The target was HoxE, a putative bidirectional hydrogenase complex protein from Bacillota: MSFCYKLDKDKFDEFSNYLDTMKGVKGAVMPALQKCQNLFSYIPEAVVDLMALKLGVSSSEIYGVATFYSQFSLKAKGEHEICVCLGTACYVNGSDRILKSLSDKLGVEVGDTSEDGKITLTEARCVGECGKSPVVMIDGDEFRENVELSDIDDIINKLRKVG

The starting design was a 69-residue minibinder: PSRLERFKAMSDEEFLELARRYGDVEVFRMAYEGLKEENGGRLTEKELEDAINLMLRARELKEEWRRRN

Structure prediction before any mutation:
């Protein structure tokens, strides 16, 4: 069970109160999911259970709507994204080992977010910096080049600072 | 009393120790699963809200502790 770092008391209270205003409203599932996505940036499992209870619908109905529309995400997105380039040149230079080290140290598989909600680990083919491989891209626009296994702790720690 | 109710009754010092040992998400899981086991898989709105708020309390206490230490 995962929770987004953006879930706090104020946002949860706002959402819970919103759900109370939607009791008995026909078609409330779609608006409720939109509100949830807007407040938390994804649809937490425990919040789906709360929606089901407050709106008087099954969790299956809620998940059916949430999985049908691409605007909803059932996975928490982290505050930061670490994307590992797996293009051919980067792979030859050991990007697969970099990815595995990140995965092991974050405790997640590719596509998932660390338990503290800070870091989402992703992969991509060629990011246009193959001559400086292995390359890791932070938050879609910051490149770390010639990444070695010894750099991984520093990369993670800088992104988890203040947490 | 239920695990949820025992956790809610803890002082901030006791609860912080629990939250530091297990983490806020695990504290939620312990309360949530305890309720499901005791209630035959059925939860009330209040129980679920309380379990979520318990997790949020754990998160806040851990952040306060970190700032002080």
């Amino acid at each position: 069970m995962s929770f987004c770092y953006k879930l706090d008391k104020d946002k949860f209270d706002e959402f819970s109160n919103y759900l109370d205003t939607m009791k008995g409203v026909k078609g409330a599932v779609m608006p409720a999911l939109q509100k949830c996505q807007n407040l938390f940036s994804y649809i937490p499992e425990a919040v789906v259970d709360l929606m089901a209870l407050k709106l008087g619908v099954s969790s299956s109905e809620i998940y059916g709507v949430a999985t049908f529309y691409s605007q909803f995400s059932l996975k928490a997105k982290g505050e930061h994204e670490i994307c590992v380039c797996l293009g051919t040149a980067c792979y030859v230079n050991g990007s697969d080992r970099i990815l595995k080290s990140l995965s092991d140290k974050l405790g997640v598989e590719v596509g998932d977010t660390s338990e503290d909600g800070k870091i989402t680990l992703t992969e991509a083919r060629c990011v246009g910096e193959c001559g400086k491989s292995p390359v890791v891209m932070i938050d879609g626009d910051e490149f770390r080049e010639n990444v070695e296994l010894s750099d991984i702790d520093d990369i993670i720690n800088k992104l988890r600072k203040v947490g | 009393p239920s695990r949820l109710e025992r956790f809610k009754a803890m002082s901030d010092e006791e609860f912080l120790e629990l939250a530091r040992r297990y983490g806020d998400v695990e504290v939620f899981r312990m309360a949530y699963e305890g309720l499901k086991e005791e209630n035959g898989g059925r939860l009330t709105e209040k129980e679920l809200e309380d379990a979520i708020n318990l997790m949020l309390r754990a998160r806040e206490l851990k952040e306060e502790w970190r700032r002080r230490n």

The site combined the target's N-terminal loop (M1 to D8) with two helical stretches, K9 to S16 and E45 to K54. Target F3, L7, F12, A46, L50 and L53 offered nonpolar surface among charged neighbours, and the binder met it mainly with helices 3 and 4. All structures and binding effects here were computed, not measured. Each step mutated the working design, meaning the best variant so far.

## Step 1: E49D and R59Y

The binder mutations were E to D at position 49 and R to Y at position 59. E49 had reached target S16, L50 and K54, while R59 hydrogen-bonded to target L7's backbone. The pair was predicted to weaken binding and was dropped. No reliable complex emerged, so lost polar bonds were only a plausible cause.

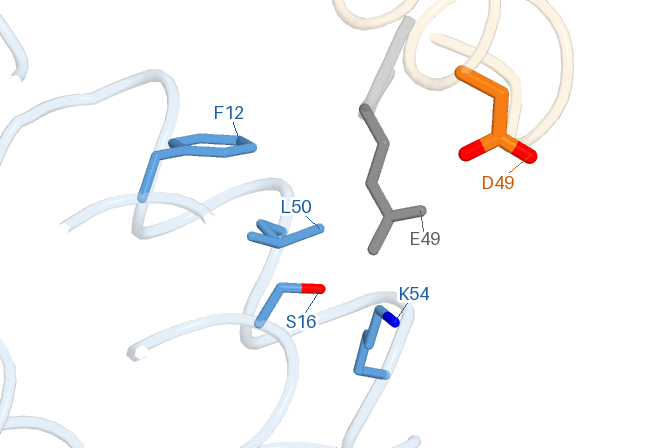
E49D beside target F12, S16, L50 and K54, with the old side chain gray, the new one orange and target residues blue. Only one of the repeated predictions is pictured each time, with dashes for its possible hydrogen bonds; some don't hold up in repeat predictions, and the text doesn't count them.

## Step 2: L43I and I52V

L to I at position 43 altered a loop residue grazing target L53, and I to V at position 52 shortened a helix 4 residue resting on target F12. This variant was predicted to bind more weakly and was discarded. Its placement was uncertain, though valine may have covered F12 less well.

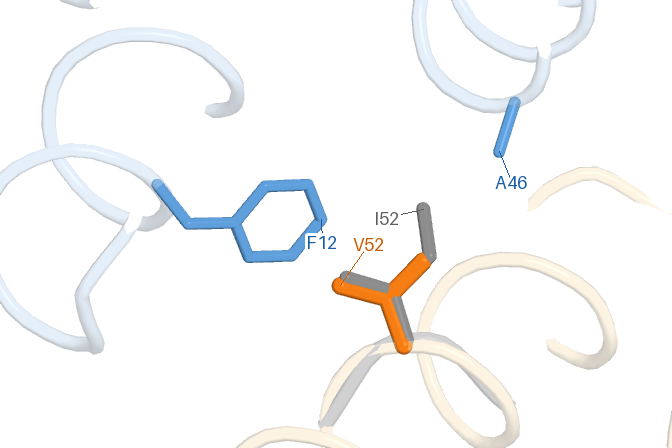
I52V, overlaid on the earlier pose, near target F12 and A46.

## Step 3: E45A and L56F

Helix 4 received E to A at position 45 and L to F at position 56. The glutamate had formed salt bridges with target K23 and K54 but sat near acidic D20. The leucine had touched target L7, D8 and F12.

The change was predicted to be beneficial and became the working design. A45 still met target K54, and F56 added target K9, although binder N53 left target F12. Broader ring contact, less charge repulsion or both could have helped.

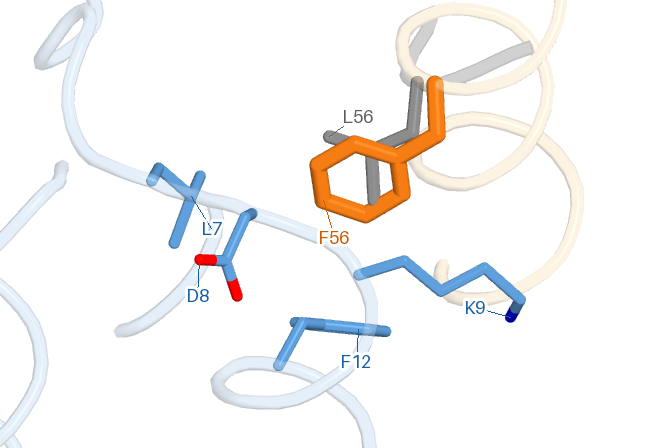
L56F among target L7, D8, K9 and F12.

## Step 4: L43I and E49W

L to I at position 43, beside target L53, returned with E to W at position 49. E49 had touched target F12 and L50, hydrogen-bonded to S16 and paired with K54. Predicted binding weakened greatly, and neither mutation was kept. The complex could not be modelled reliably, but bulky, uncharged tryptophan probably suited those polar partners poorly.

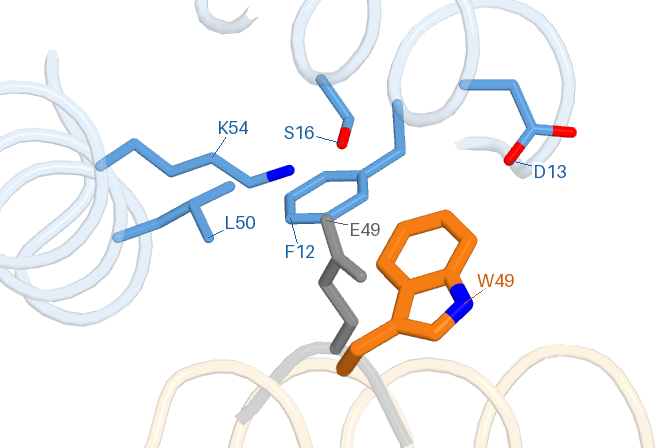
E49W near target F12, S16, L50 and K54.

## Step 5: V25Y and L43M

V to Y at position 25, in helix 3, accompanied L to M at position 43. The old residues had only brushed target F3 and L53, respectively. The variant was predicted to bind more tightly and was carried forward. Y25 lay against target M1 and F3, and M43 against L53, so either longer side chain may have filled a gap.

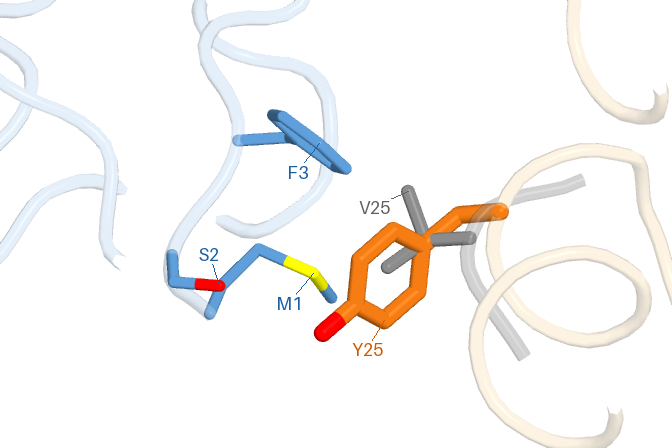
V25Y beside target M1, S2 and F3.

## Step 6: Y25S and A45V

Y to S at position 25 replaced the ring on target M1 and F3, while A to V at position 45 enlarged the residue on target K54. Predicted to be deleterious, both were set aside. S25 scarcely reached F3. V45 gained target L53 as binder M43 and L48 lost it, suggesting crowding.

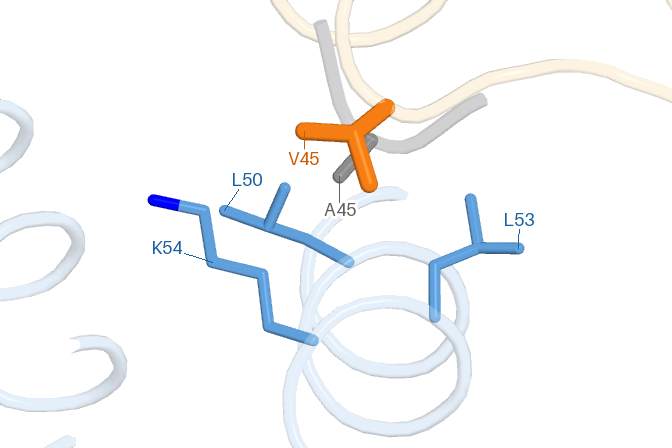
A45V near target L50, L53 and K54.

## Step 7: Y25N and L54N

Next came Y to N at position 25, which had contacted target M1 and F3, and L to N at position 54, which had no consistent target partner. They were predicted to weaken binding sharply and were dropped. No dependable pose resulted. Losing the ring or destabilizing helix 4 with asparagine could have been responsible.

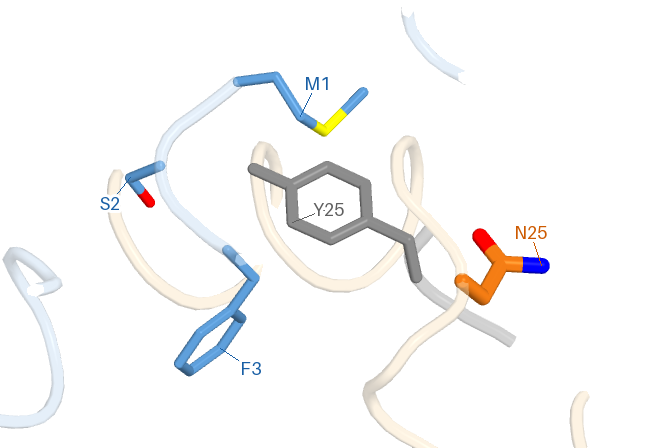
Y25N, overlaid on the earlier pose, near target M1, S2 and F3.

## Step 8: Y32F and K36H

Helix 3 took Y to F at position 32 and K to H at position 36. Y32 had touched target A46 and hydrogen-bonded to target D49, while K36 formed a salt bridge with target E45. The pair was predicted to be strongly deleterious and was rejected. F32 only skimmed D49, and H36 had no steady partner. New contacts with target C4 apparently could not replace the bonds to these acidic residues.

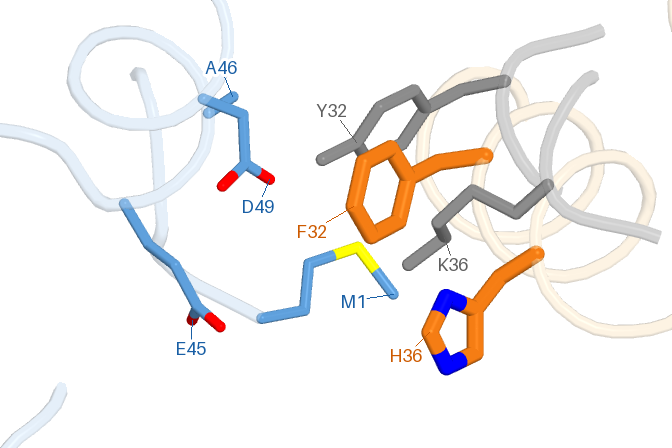
Y32F and K36H near target E45, A46 and D49.

## Step 9: F28G and E49D

F to G at position 28 came with E to D at position 49. F28 had covered target F3 and A46, and E49 had engaged target S16, L50 and K54. Predicted binding weakened, so the working design stood. G28 hardly met F3, and the aspartate touched only target F12. Lost bulk, a more flexible helix or shorter reach might each have mattered.

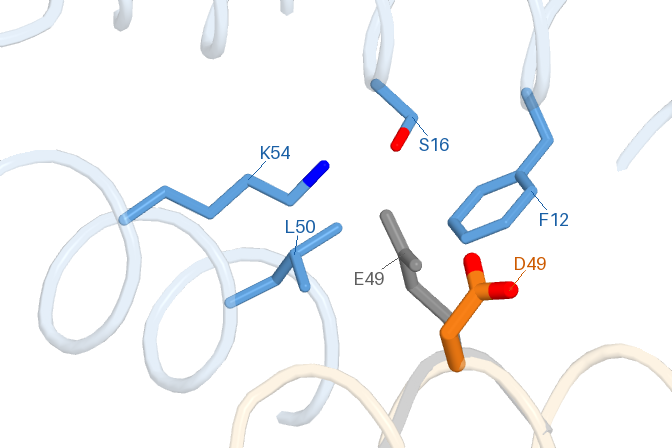
E49D among target F12, S16, L50 and K54.

## Step 10: Y32F and R59V

Y to F at position 32 was combined with R to V at position 59, replacing the hydrogen-bond donors to target D49 and the target L7 backbone. The variant was predicted to bind far more weakly and was discarded. F32 still touched D49, while V59 grazed target Y5. Neither side chain could donate a hydrogen bond, a likely cause.

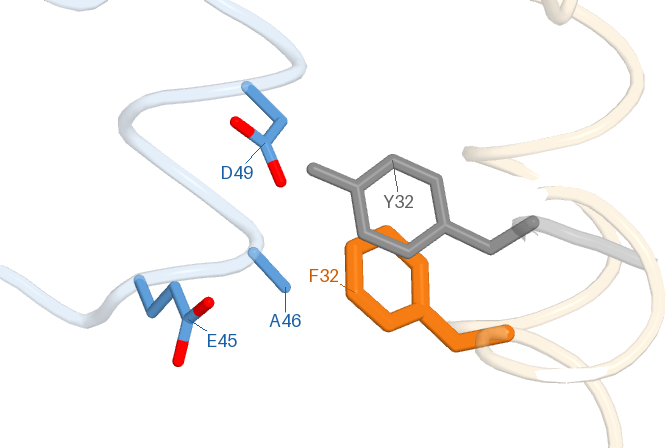
Y32F beside target E45, A46 and D49.

## Step 11: M43F and K62L

The mutations were M to F at position 43, which had rested on target L53, and K to L at position 62, which had no regular target contact. They were predicted to strengthen binding and entered the working design. F43 held L53, binder L48 lost it, and binder E49 regained target F12. L62 stayed off the target, and these small shifts did not clearly explain the gain.

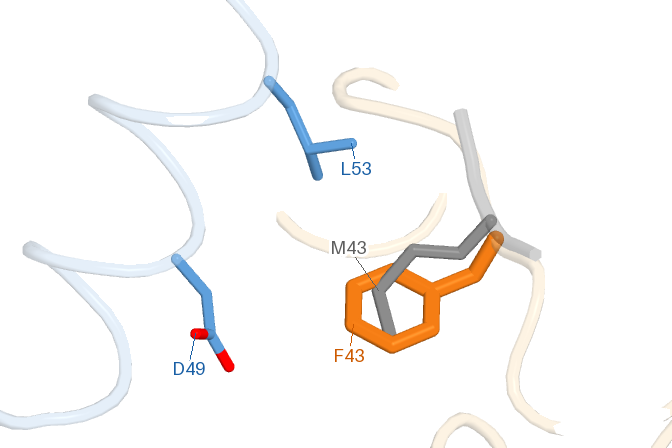
M43F near target D49 and L53.

## Step 12: Y32F and F56E

Y to F at position 32 was paired with F to E at position 56. Y32 had contacted target E45, A46 and D49, and F56 had covered target L7, D8, K9 and F12. Predicted binding fell steeply, and both were dropped. No trustworthy pose remained, but the missing hydroxyl or a negative charge near D8 could have contributed.

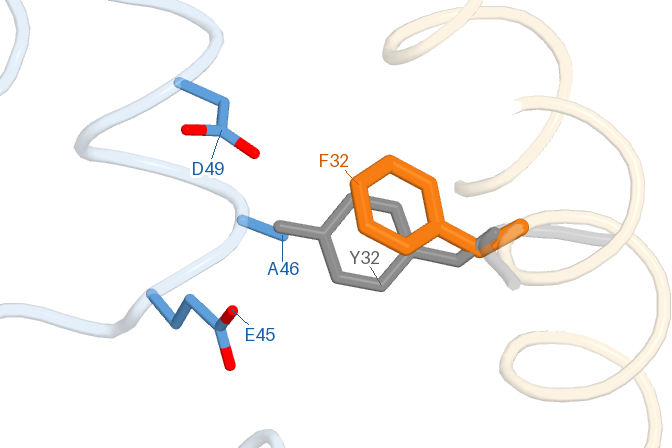
Y32F, overlaid on the earlier pose, near target E45, A46 and D49.

## Step 13: Y25A and N53R

Y to A at position 25 accompanied N to R at position 53. Y25 had touched target F3 and hydrogen-bonded to S2, while N53 bonded to target K9. The pair was predicted to be neutral and was not adopted. A25 brushed target M1 and E115. R53, though near positive K9, touched target F12 and formed a salt bridge with D13, perhaps offsetting the lost ring.

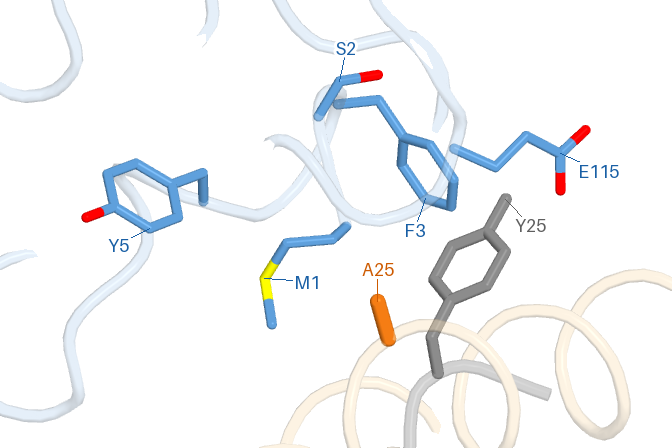
Y25A near target M1, S2, F3 and E115.

## Step 14: N53G and F56Y

N to G at position 53 and F to Y at position 56 changed the residue bonded to target K9 and the ring over target L7, D8, K9 and F12. Predicted binding was about the same, so the working design stayed. G53 made no steady contact, but Y56 hydrogen-bonded to the L7 backbone, possibly compensating.

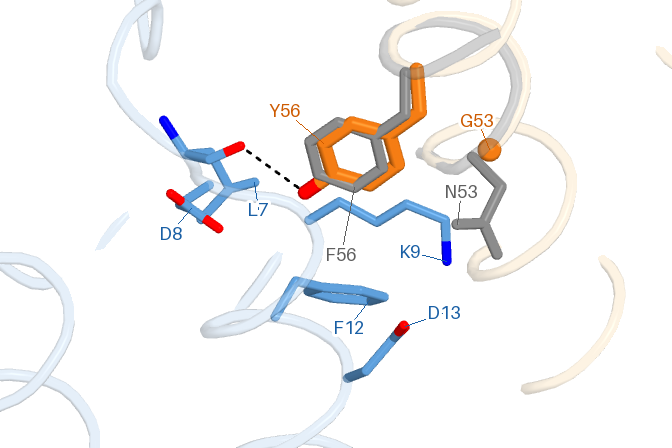
F56Y and N53G near target L7, D8, K9 and F12.

## Step 15: F28H and F56I

F to H at position 28 replaced the ring on target F3 and A46, and F to I at position 56 replaced the one spanning target L7, D8, K9 and F12. The result was predicted to be highly deleterious and was rejected. H28 merely grazed A46, and binder N53 lost its K9 bond. I56 kept the same partners, hinting at a cost at position 28 without isolating it.

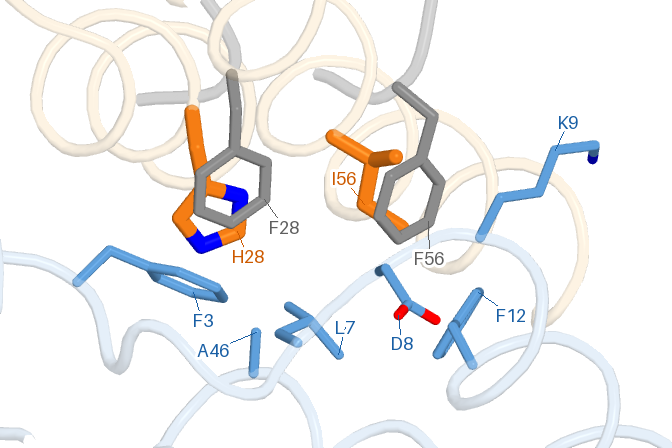
F56I and F28H near target F3, L7, F12 and A46.

## Step 16: Y25W and A45R

Y to W at position 25 joined A to R at position 45. Y25 had engaged target S2 and F3, and A45 had touched target L53 and K54. Much weaker binding was predicted, and neither was retained. W25 only brushed target E115, R45 approached positive target K23, and binder E49 lost its bond to target S16. Poor ring fit and repulsion were both plausible.

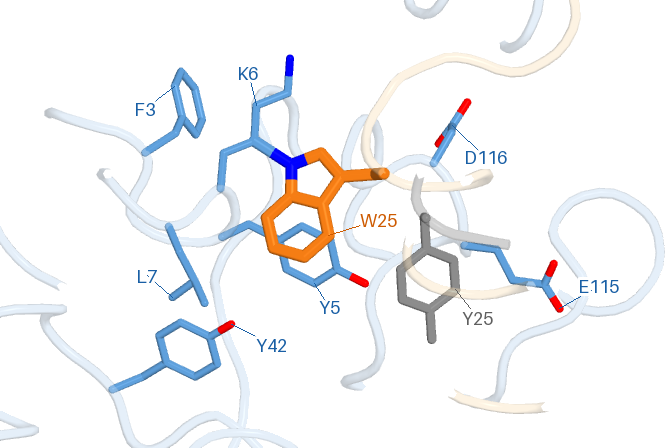
Y25W near target F3, Y5 and E115.

## Step 17: A45W and I52M

A to W at position 45 and I to M at position 52 altered the residues facing target L53 and K54, and target F3 and F12, respectively. They were predicted to weaken binding substantially and were dropped. Both kept their partners, so contacts explained little, although binder E49 losing target L50 suggested crowding.

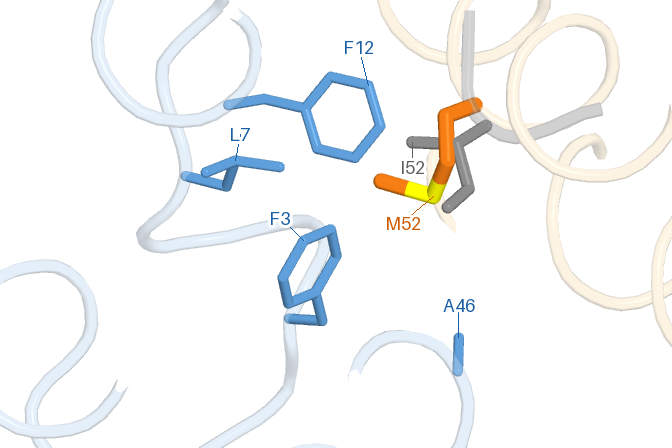
I52M among target F3, L7, F12 and A46.

## What the predictions favored

The best design came from step 11 and was predicted to bind far more tightly than the start. It carried V25Y, L43F, E45A, L56F and K62L: PSRLERFKAMSDEEFLELARRYGDYEVFRMAYEGLKEENGGRFTAKELEDAINLMFRARELLEEWRRRN

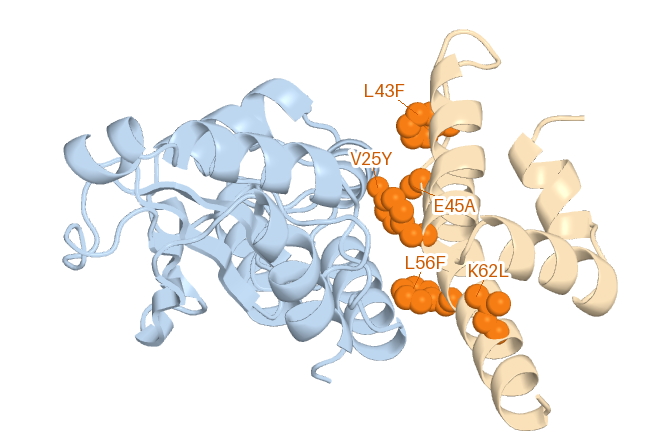
The final complex, with the target pale blue, the binder pale orange and side chains differing from the start as orange spheres.

Because mutations came in pairs, preferences at single positions remained inferences. The predictions favored aromatic cover for the target's nonpolar surface: binder Y25 and F28 over target F3, F43 on target L53, and F56, or possibly tyrosine, between target L7 and F12. Binder L48, I52 and M55 completed that nonpolar face, with a small alanine at position 45.

The favored polar links ran from binder Y32 to target D49, K36 to target E45, E49 to target S16 and K54, and R59 to the target L7 backbone. Binder Y25 and N53 seemed replaceable when another contact compensated. The predictions argued against removing the binder's Y32 hydroxyl, shrinking F28 or I52, shortening or bulking up E49, putting large residues at position 45, or placing an acid at position 56.